# Nanobody variants against the bacterial DNA starvation/stationary phase protection protein

The surface covered by the binder is a ridge with a loop beside it. The ridge is a helical stretch of the target that presents I88, E89, G92, I93, K95, A96 and E99, with L142 from another helix close by. The loop runs from E78 to E86 and contributes P81, Q83 and I85. The patch is therefore mixed: greasy side chains sit among several acidic ones.

The target is the DNA starvation/stationary phase protection protein from the Terrabacteria group, possibly one domain of it. The binder is a nanobody, numbered sequentially along the chain shown rather than by an antibody scheme. Structures and binding outcomes alike are computed from models of the complex; none is measured.

Target sequence: MLESKLNNLLSDYVVLSHKTQNFHWYVKGTGFFAAHAALETLYDQTFDTIDEIAEQILMVGGKPVASLAEFAKLASIEEAPAQYIEPIEAYGILKADYEKVLAEVKDVKAAAEEAGVDLIAGAMDELIASLSKSVWMLSQSLL

Starting binder sequence: DVQLQASGGGSVQAGGSLRLSCVASQNILKFKVLGWYRQVPGSQRERVALIVDDTLIYAGSVEGRFTISRDNAKNSIYLQMNNLKPEDSAVYYCRAIGSGFYWGQGTQVTVSS

Predicted starting complex, target first:
């Protein structure tokens, strides 16, 4: 149902935000300065979105998952190990992760429309726009 | 744990060709980044070619001469190296990145002038 999809999405944002921060810490090599800054921008954006999703769940009478253990259990985004990584490798992984979350947001939007929950459907449109931009930028970094 | 076994190295004269193979112990569809790096003694490993999802990425020094490919049924990735130059001499390592990050054991490529 819509609440469980929203909690899955919330959990994916939590894991994705921290994974991107992990890459910000562990990125090395050619292009380090640009990658270090770009990864910070990306994790800041995803981190801010966590709060927005959790509050939207509350606003529609739902109950957001709120523990790290539960986020890790529900997320489909896989964590990364604590190991050094080249910028282009990190961008490749994140592009795939962002595409997965983008597809998930579109699925949440469809469920919200079916349930008549305009608040959530509208919020998903904003996430689609931001994720599509991030996917485009990550795609450009791989060319 | 994932094991990557690289093979196909050897000695060739400049202008020759070699094909490297890397066989994974697990399903390579689990990895979003697959590829080849190389290392000359005393230097850092350098990127040669990557497959990122379906995008192929080459170092400028090998573009047009090297081709990376994959065979999902054989859990293998390949590097076709044509028009080899002495500066291509290195140990070549395969790389797989997903929820874990893995290196293969290297295979030596030596190109004599």
């Amino acid at each position: 149902m819509l609440e469980s999809k929203l909690n899955n999405l919330l959990s994916d944002y939590v894991v994705l935000s921290h994974k991107t921060q992990n890459f910000h810490w562990y990125v090395k090599g050619t292009g380090f300065f640009a990658a270090h800054a770009a990864l910070e921008t990306l994790y800041d954006q995803t981190f801010d979105t966590i709060d927005e999703i959790a509050e939207q769940i509350l606003m529609v009478g739902g109950k957001p998952v709120a523990s790290l253990a539960e986020f890790a259990k529900l997320a489909s985004i896989e964590e990364a190990p604590a190991q050094y990584i080249e910028p282009i490798e990190a961008y490749g992984i994140l592009k795939a992760d962002y595409e997965k979350v983008l597809a998930e947001v579109k699925d949440v939007k469809a469920a919200a429309e079916e349930a008549g929950v305009d608040l959530i459907a509208g919020a998903m449109d904003e996430l689609i726009a931001s994720l599509s931009k991030s996917v485009w930028m990550l795609s450009q970094s791989l060319l | 744990d994932v094991q990557l076994q690289a093979s196909g190295g050897g000695s060739v004269q400049a202008g020759g060709s070699l094909r490297l193979s890397c066989v994974a112990s697990q399903n390579i569809l689990k990895f979003k980044v697959l590829g080849w790096y190389r290392q000359v003694p005393g230097s850092q490993r350098e990127r040669v070619a990557l497959i990122v999802d379906d995008t192929l990425i080459y170092a400028g020094s090998v573009e047009g001469r090297f081709t990376i490919s994959r065979d999902n049924a054989k859990n293998s990735i390949y590097l076709q190296m044509n028009n080899l130059k002495p500066e291509d001499s290195a140990v070549y390592y395969c790389r797989a990145i997903g929820s874990g990050f893995y290196w293969g054991q290297g295979t030596q490529v030596t190109v004599s002038s």

In the starting model, binder residues K32 and V33 (CDR1) lie against the target's A96 and E89. From CDR2, V52 and I57 reach L142, while D53 sits near E99, a like charge. From CDR3, R95 forms a salt bridge with E89, I97 covers E89 and I93, S99 meets E78, and F101 rests on P81, Q83 and I85. Framework residue Y37 hydrogen-bonds to E89. Each variant below is compared with the running best, which at first is this starting design.

## 1. L50Y

This variant replaces a CDR2 leucine with tyrosine. What L50Y does to binding, by prediction, is weaken it. L50 lies at the edge of the target's I88 and E89, making only marginal contact. Y50 packs against both and adds a hydrogen bond to E89. The contacts alone would suggest a gain, so they do not explain the result; the extra bulk may carry a cost they do not show. The starting design remains the running best.

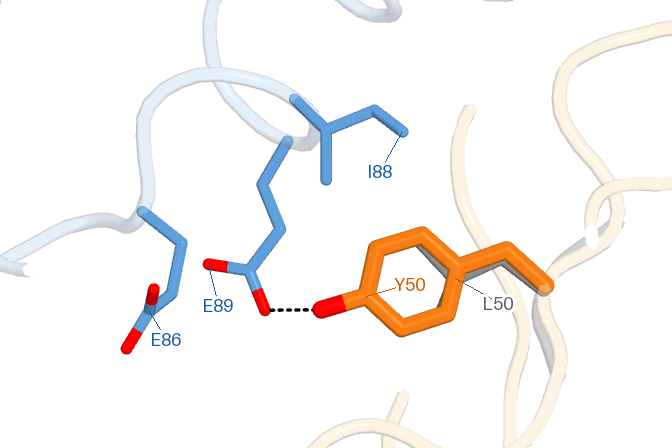
Close-up of L50Y, with the old side chain in gray, the new one in orange and target residues E86, I88 and E89 in blue. Only one of the repeated predictions is pictured each time, with dashes for its possible hydrogen bonds; the text counts only contacts that most of the models share.

## 2. I97V

This variant shortens a CDR3 isoleucine to valine. I97V is annotated as affinity-enhancing, a computed call. Both side chains pack on the same target residues, E89 and I93, so the listed contacts do not separate them. One plausible inference is that the smaller valine fits this spot with less crowding while staying nonpolar against I93. I97V is carried forward as the running best.

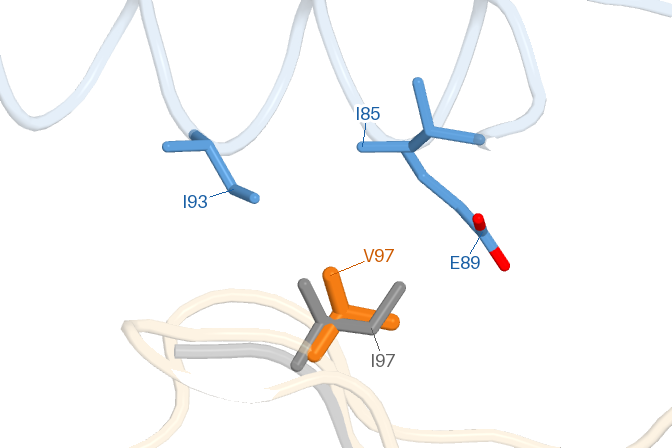
Close-up of I97V with target residues I85, E89 and I93.

## 3. K32V

This variant replaces a CDR1 lysine with valine. K32V was evaluated for its effect on binding to the target, and the predicted call is favorable. K32 rests on the target's A96 alone, whereas V32 touches both A96 and I93. These two target residues are nonpolar, and a likely reason for the gain is that a nonpolar side chain suits them better than a charged one. K32V joins I97V in the running best.

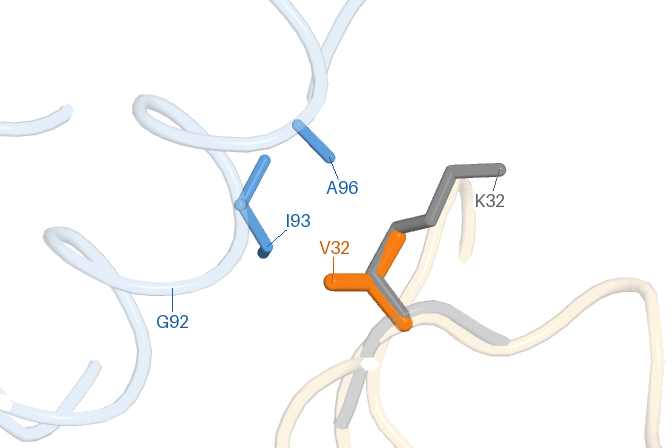
Close-up of K32V with target residues G92, I93 and A96.

## 4. F101I

This variant replaces a CDR3 phenylalanine with isoleucine. What F101I does to binding, by prediction, is weaken it severely. F101 packs on the target's P81, Q83 and I85; I101 keeps P81 and Q83 but loses I85. Nearby, binder residue V97 also loses its packing on E89, although R95 gains some there. The smaller, non-aromatic side chain probably covers this loop less well. The running best is unchanged.

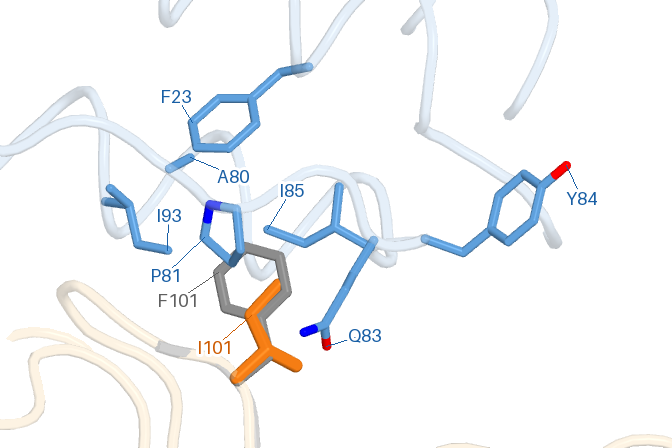
Close-up of F101I with target residues F23, A80, P81, Q83, Y84, I85 and I93.

## 5. D53Y/R95Y

This variant makes two replacements with tyrosine, one for a CDR2 aspartate and one for a CDR3 arginine. D53Y/R95Y is annotated as strongly affinity-lowering, again a prediction. D53 sits near the target's E99, so its removal takes away a like-charge pairing, and Y53 packs on G92, K95 and L142. R95, however, holds a salt bridge with E89, which Y95 reduces to a hydrogen bond. The binder also shifts on the surface: V52 loses G92 and L142, while framework residue R47 gains a salt bridge with E86. Losing the charge pairing at E89 is a plausible cause, but the two replacements are not separated. The running best stands.

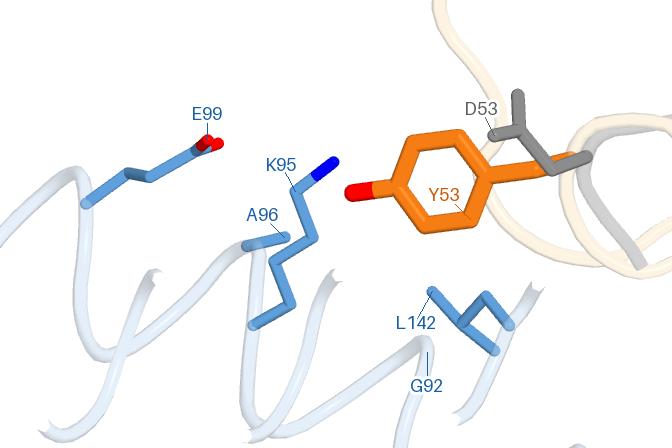
Close-up of D53Y, with the old binder laid onto the new pose, and target residues G92, K95, A96, E99 and L142.

## 6. G98A/F101I

This variant combines a small CDR3 change, glycine to alanine, with the isoleucine at position 101 seen above. G98A/F101I was evaluated for its effect on binding to the target, and the predicted call is strongly unfavorable. Residue 98 lies only at the margin of the target's I93 before and after. I101 again gives up I85, and several neighbors lose contacts: V52 with G92, I57 with L142 and V97 with E89. R47 gains a salt bridge with E86. Since F101I alone has a similarly severe predicted effect, it may account for most of this one; the share of G98A is unknown. The running best is kept.

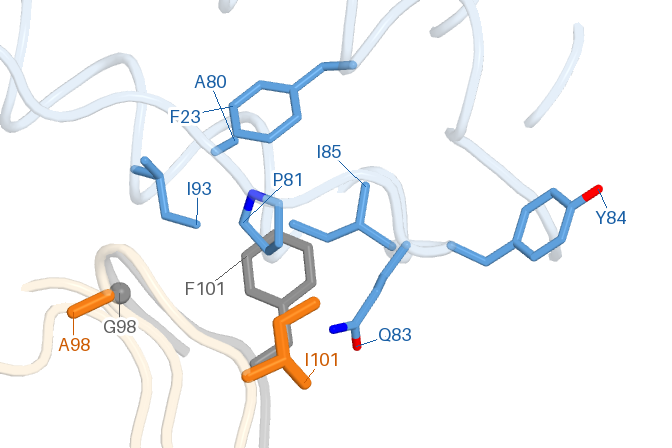
Close-up of G98A/F101I with target residues F23, A80, P81, Q83, Y84, I85 and I93.

## 7. T55V

This variant replaces a CDR2 threonine with valine, similar in size but without the hydroxyl. What T55V does to binding is, by prediction, leave it about as it was. Both T55 and V55 come near the target's L142 without settling against it. The likely reason is that valine, though nonpolar, adds too little reach to create a real contact. The running best does not change.

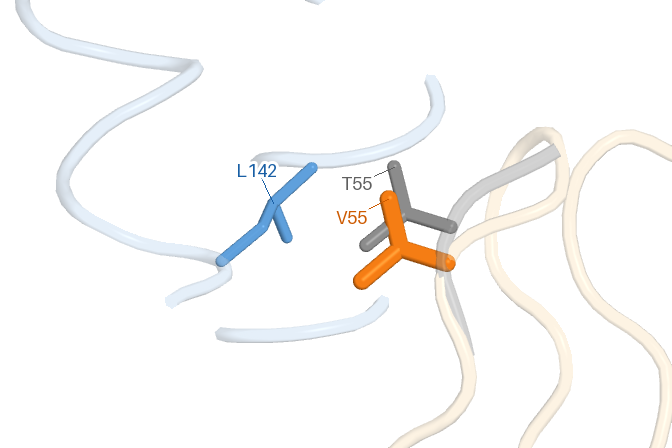
Close-up of T55V with target residue L142.

## 8. V97I

This variant restores isoleucine at CDR3 position 97, now alongside V32. V97I is annotated as affinity-lowering in the computed ranking. I97 and V97 both pack on the target's E89 and I93. The one listed difference lies elsewhere: framework residue Y37 loses its packing on E86. This mirrors the I97V result, consistent with the shorter side chain fitting better here, though the direct contacts do not prove it. V97 stays in the running best.

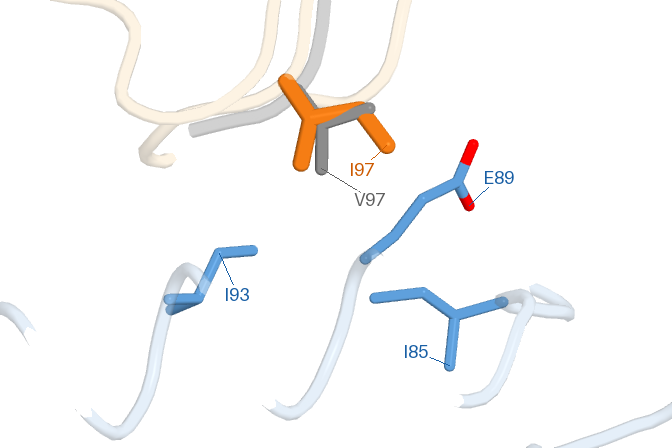
Close-up of V97I with target residues I85, E89 and I93.

## 9. V33L

This variant lengthens a CDR1 valine to leucine. V33L was evaluated for its effect on binding to the target, and the predicted call is unfavorable. Both side chains pack on the target's E89, so the direct contact survives. Around it, V32 loses I93, Y37 loses E86 and V52 loses G92, while L50 gains I88. The larger leucine may be disturbing its neighbors. The running best keeps V33.

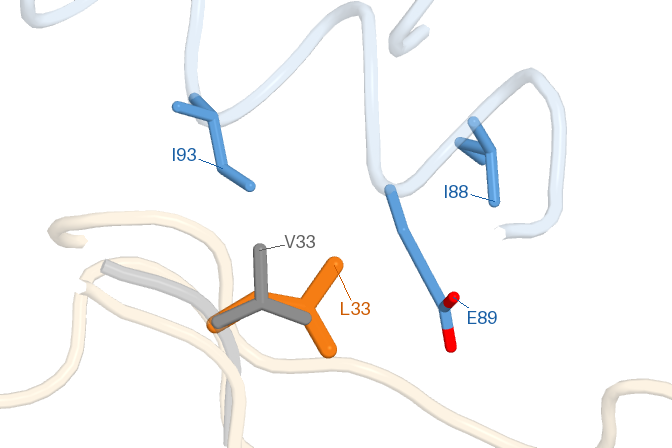
Close-up of V33L with target residues I88, E89 and I93.

## 10. S99Y

This variant replaces a small CDR3 serine with tyrosine. What S99Y does to binding, by prediction, is weaken it. S99 packs on the target's E78; Y99 holds no steady contact with the target at all. The likely reason is size: the bulky ring does not settle where the small, polar serine does. S99 is retained in the running best.

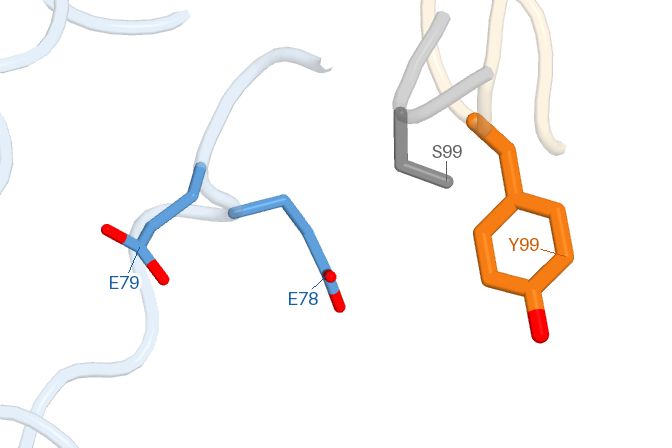
Close-up of S99Y with target residues E78 and E79.

## 11. V32L

This variant enlarges the CDR1 valine at position 32 to leucine. V32L is annotated as affinity-preserving, with a predicted strength about equal to the running best. V32 packs on the target's I93 and A96; L32 keeps both and adds G92. The added contact brings no clear predicted benefit, perhaps because valine already supplies the nonpolar cover this spot needs. The running best retains V32.

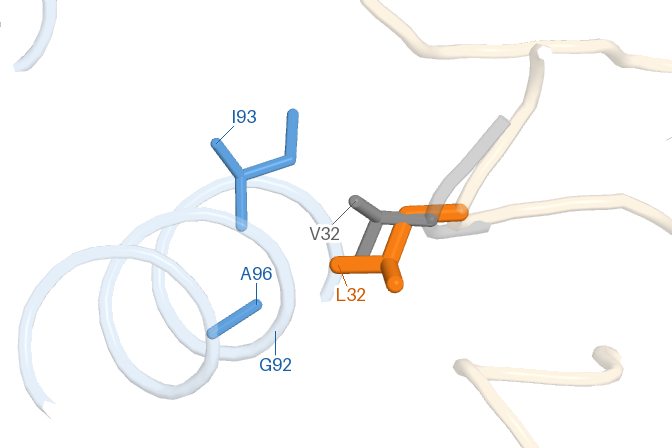
Close-up of V32L with target residues G92, I93 and A96.

## 12. L50P/V97Y

This variant places proline at CDR2 position 50 and tyrosine at CDR3 position 97. L50P/V97Y was evaluated for its effect on binding to the target, and the predicted call is strongly unfavorable. L50 grazes the target's I88, and V97 packs on E89 and I93. With both replaced, the model no longer places the binder reliably, so the new contacts cannot be read. Tyrosine is much larger than valine, and proline restricts the chain; either could contribute, and the pair does not show which. The running best is unaltered.

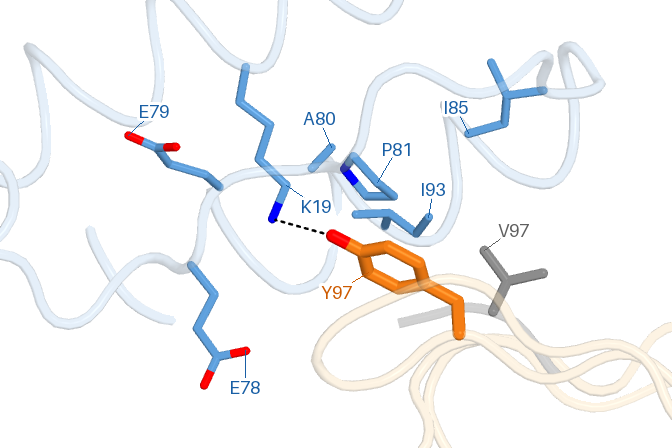
Close-up of V97Y with target residues K19, E78, E79, A80, P81, I85 and I93.

## 13. T55I/G100E

This variant replaces the CDR2 threonine at position 55 with isoleucine and a CDR3 glycine with glutamate. What T55I/G100E does to binding, by prediction, is strengthen it. T55 only skirts the target's L142, whereas I55 packs on it. Residue 100 stays at the fringe of P81 either way. The new nonpolar contact at L142 is a reasonable explanation, since the shorter V55 neither makes it nor changes the prediction. Still, G100E is never tested alone, so its part remains open. Both replacements enter the running best.

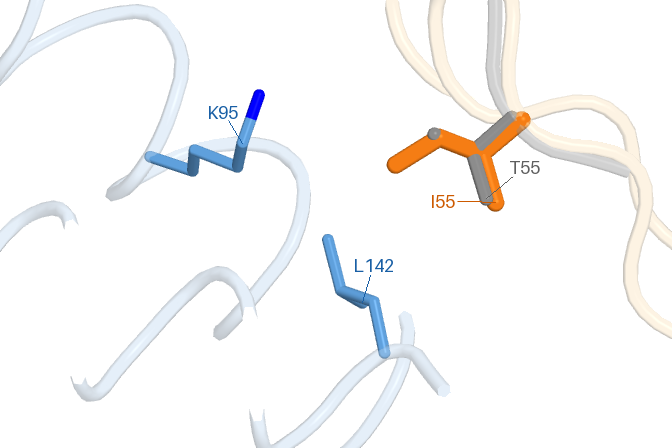
Close-up of T55I with target residues K95 and L142.

## 14. I55F/F101L

This variant puts phenylalanine at CDR2 position 55 and leucine at CDR3 position 101. I55F/F101L is annotated as strongly affinity-lowering, by prediction. I55 packs on the target's L142; F55 keeps that and adds K95. L101 retains all three partners of F101, namely P81, Q83 and I85. The contact list therefore does not explain the drop. Loss of the aromatic ring at 101 is a plausible contributor, given the result for F101I, but I55F is not isolated. The running best holds.

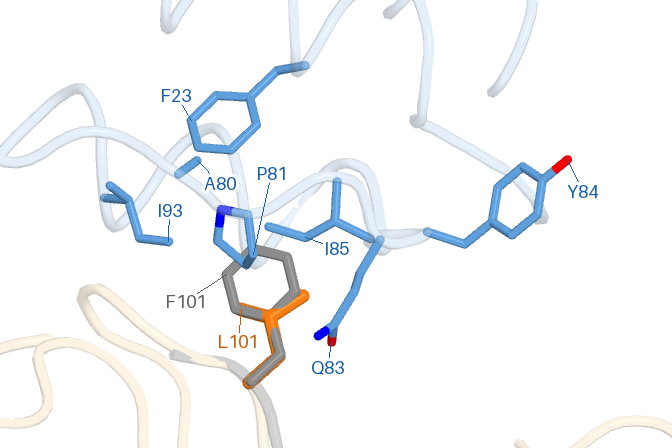
Close-up of F101L with target residues F23, A80, P81, Q83, Y84, I85 and I93.

## 15. V32A/F101Y

This variant trims the CDR1 valine to alanine and replaces the CDR3 phenylalanine with tyrosine. V32A/F101Y was evaluated for its effect on binding to the target, and the predicted call is neutral. A32 keeps the target's I93 but loses A96. Y101 retains P81, Q83 and I85. V33 gains G92, while Y37 loses E86. Tyrosine preserves the aromatic ring, which may be why this loop tolerates it; the pair could also hide small opposing effects. The running best is not replaced.

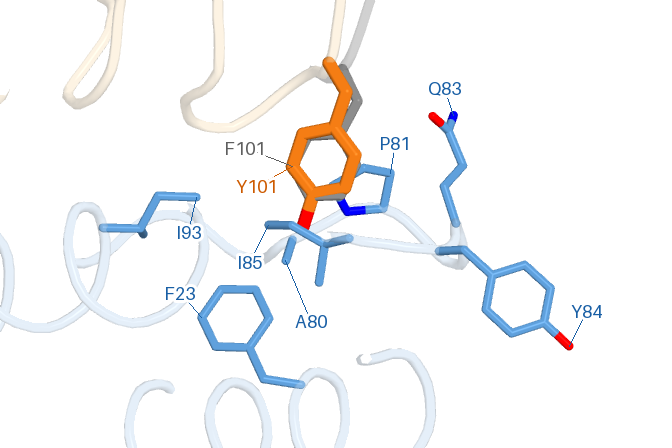
Close-up of F101Y with target residues F23, A80, P81, Q83, Y84, I85 and I93.

## 16. G98N/F101Y

This variant pairs a CDR3 glycine-to-asparagine replacement with the same tyrosine at 101. What G98N/F101Y does to binding is, by prediction, leave it about as it was. G98 sits at the edge of the target's I93, and N98 comes near E78 as well without firm contact. Y101 again covers P81, Q83 and I85, though V97 loses its packing on E89. An aromatic side chain at 101 again seems sufficient, with the individual effects unresolved. The running best stays in place.

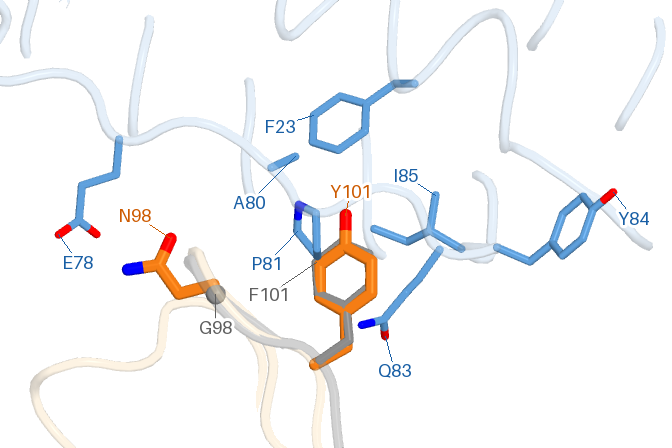
Close-up of G98N/F101Y with target residues F23, E78, A80, P81, Q83, Y84 and I85.

## Overall best design

The overall best is the variant from section 13, which carries K32V, T55I, I97V and G100E relative to the start. Its predicted binding is far stronger than that of the starting design, and its interface is modeled with confidence.

Final binder sequence: DVQLQASGGGSVQAGGSLRLSCVASQNILKFVVLGWYRQVPGSQRERVALIVDDILIYAGSVEGRFTISRDNAKNSIYLQMNNLKPEDSAVYYCRAVGSEFYWGQGTQVTVSS

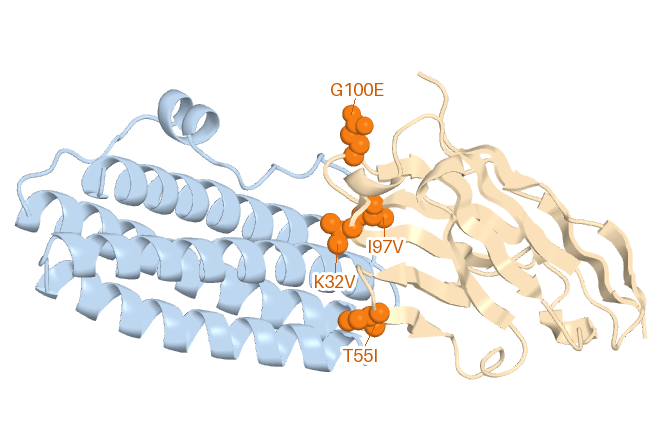
The whole final complex, with the target in pale blue, the binder in pale orange and the side chains that differ from the start as orange spheres.

## What this target wants from a binder

The predictions favor a nonpolar CDR1 side chain at position 32, facing the target's I93 and A96. Valine outranks lysine there, and leucine does equally well; alanine is tolerated only in a pair. Position 33 favors valine over the longer leucine.

In CDR2, isoleucine at 55 appears to suit L142, with the caveat that it arrives together with G100E. Valine is too short to make that contact, and phenylalanine is unproven because it is tested only beside F101L. Leucine at 50 is best left alone: tyrosine is predicted to weaken binding, and proline appears only in a failed pair.

In CDR3, position 97 favors compact valine against E89 and I93, with isoleucine worse in both comparisons. Position 101 favors an aromatic side chain over P81, Q83 and I85: phenylalanine serves well, tyrosine seems acceptable in pairs, and isoleucine is strongly disfavored. Leucine is doubtful. Position 99 favors small serine near E78 over tyrosine.

The target's acidic residues also matter. Keeping R95 opposite E89 is prudent, although its replacement is tested only together with D53Y. D53 remains near E99 in the final design, a like-charge pairing whose separate cost is unknown. Overall, the predictions favor compact nonpolar contacts on the helix and an aromatic anchor on the loop, and they caution against adding bulk merely to gain contacts.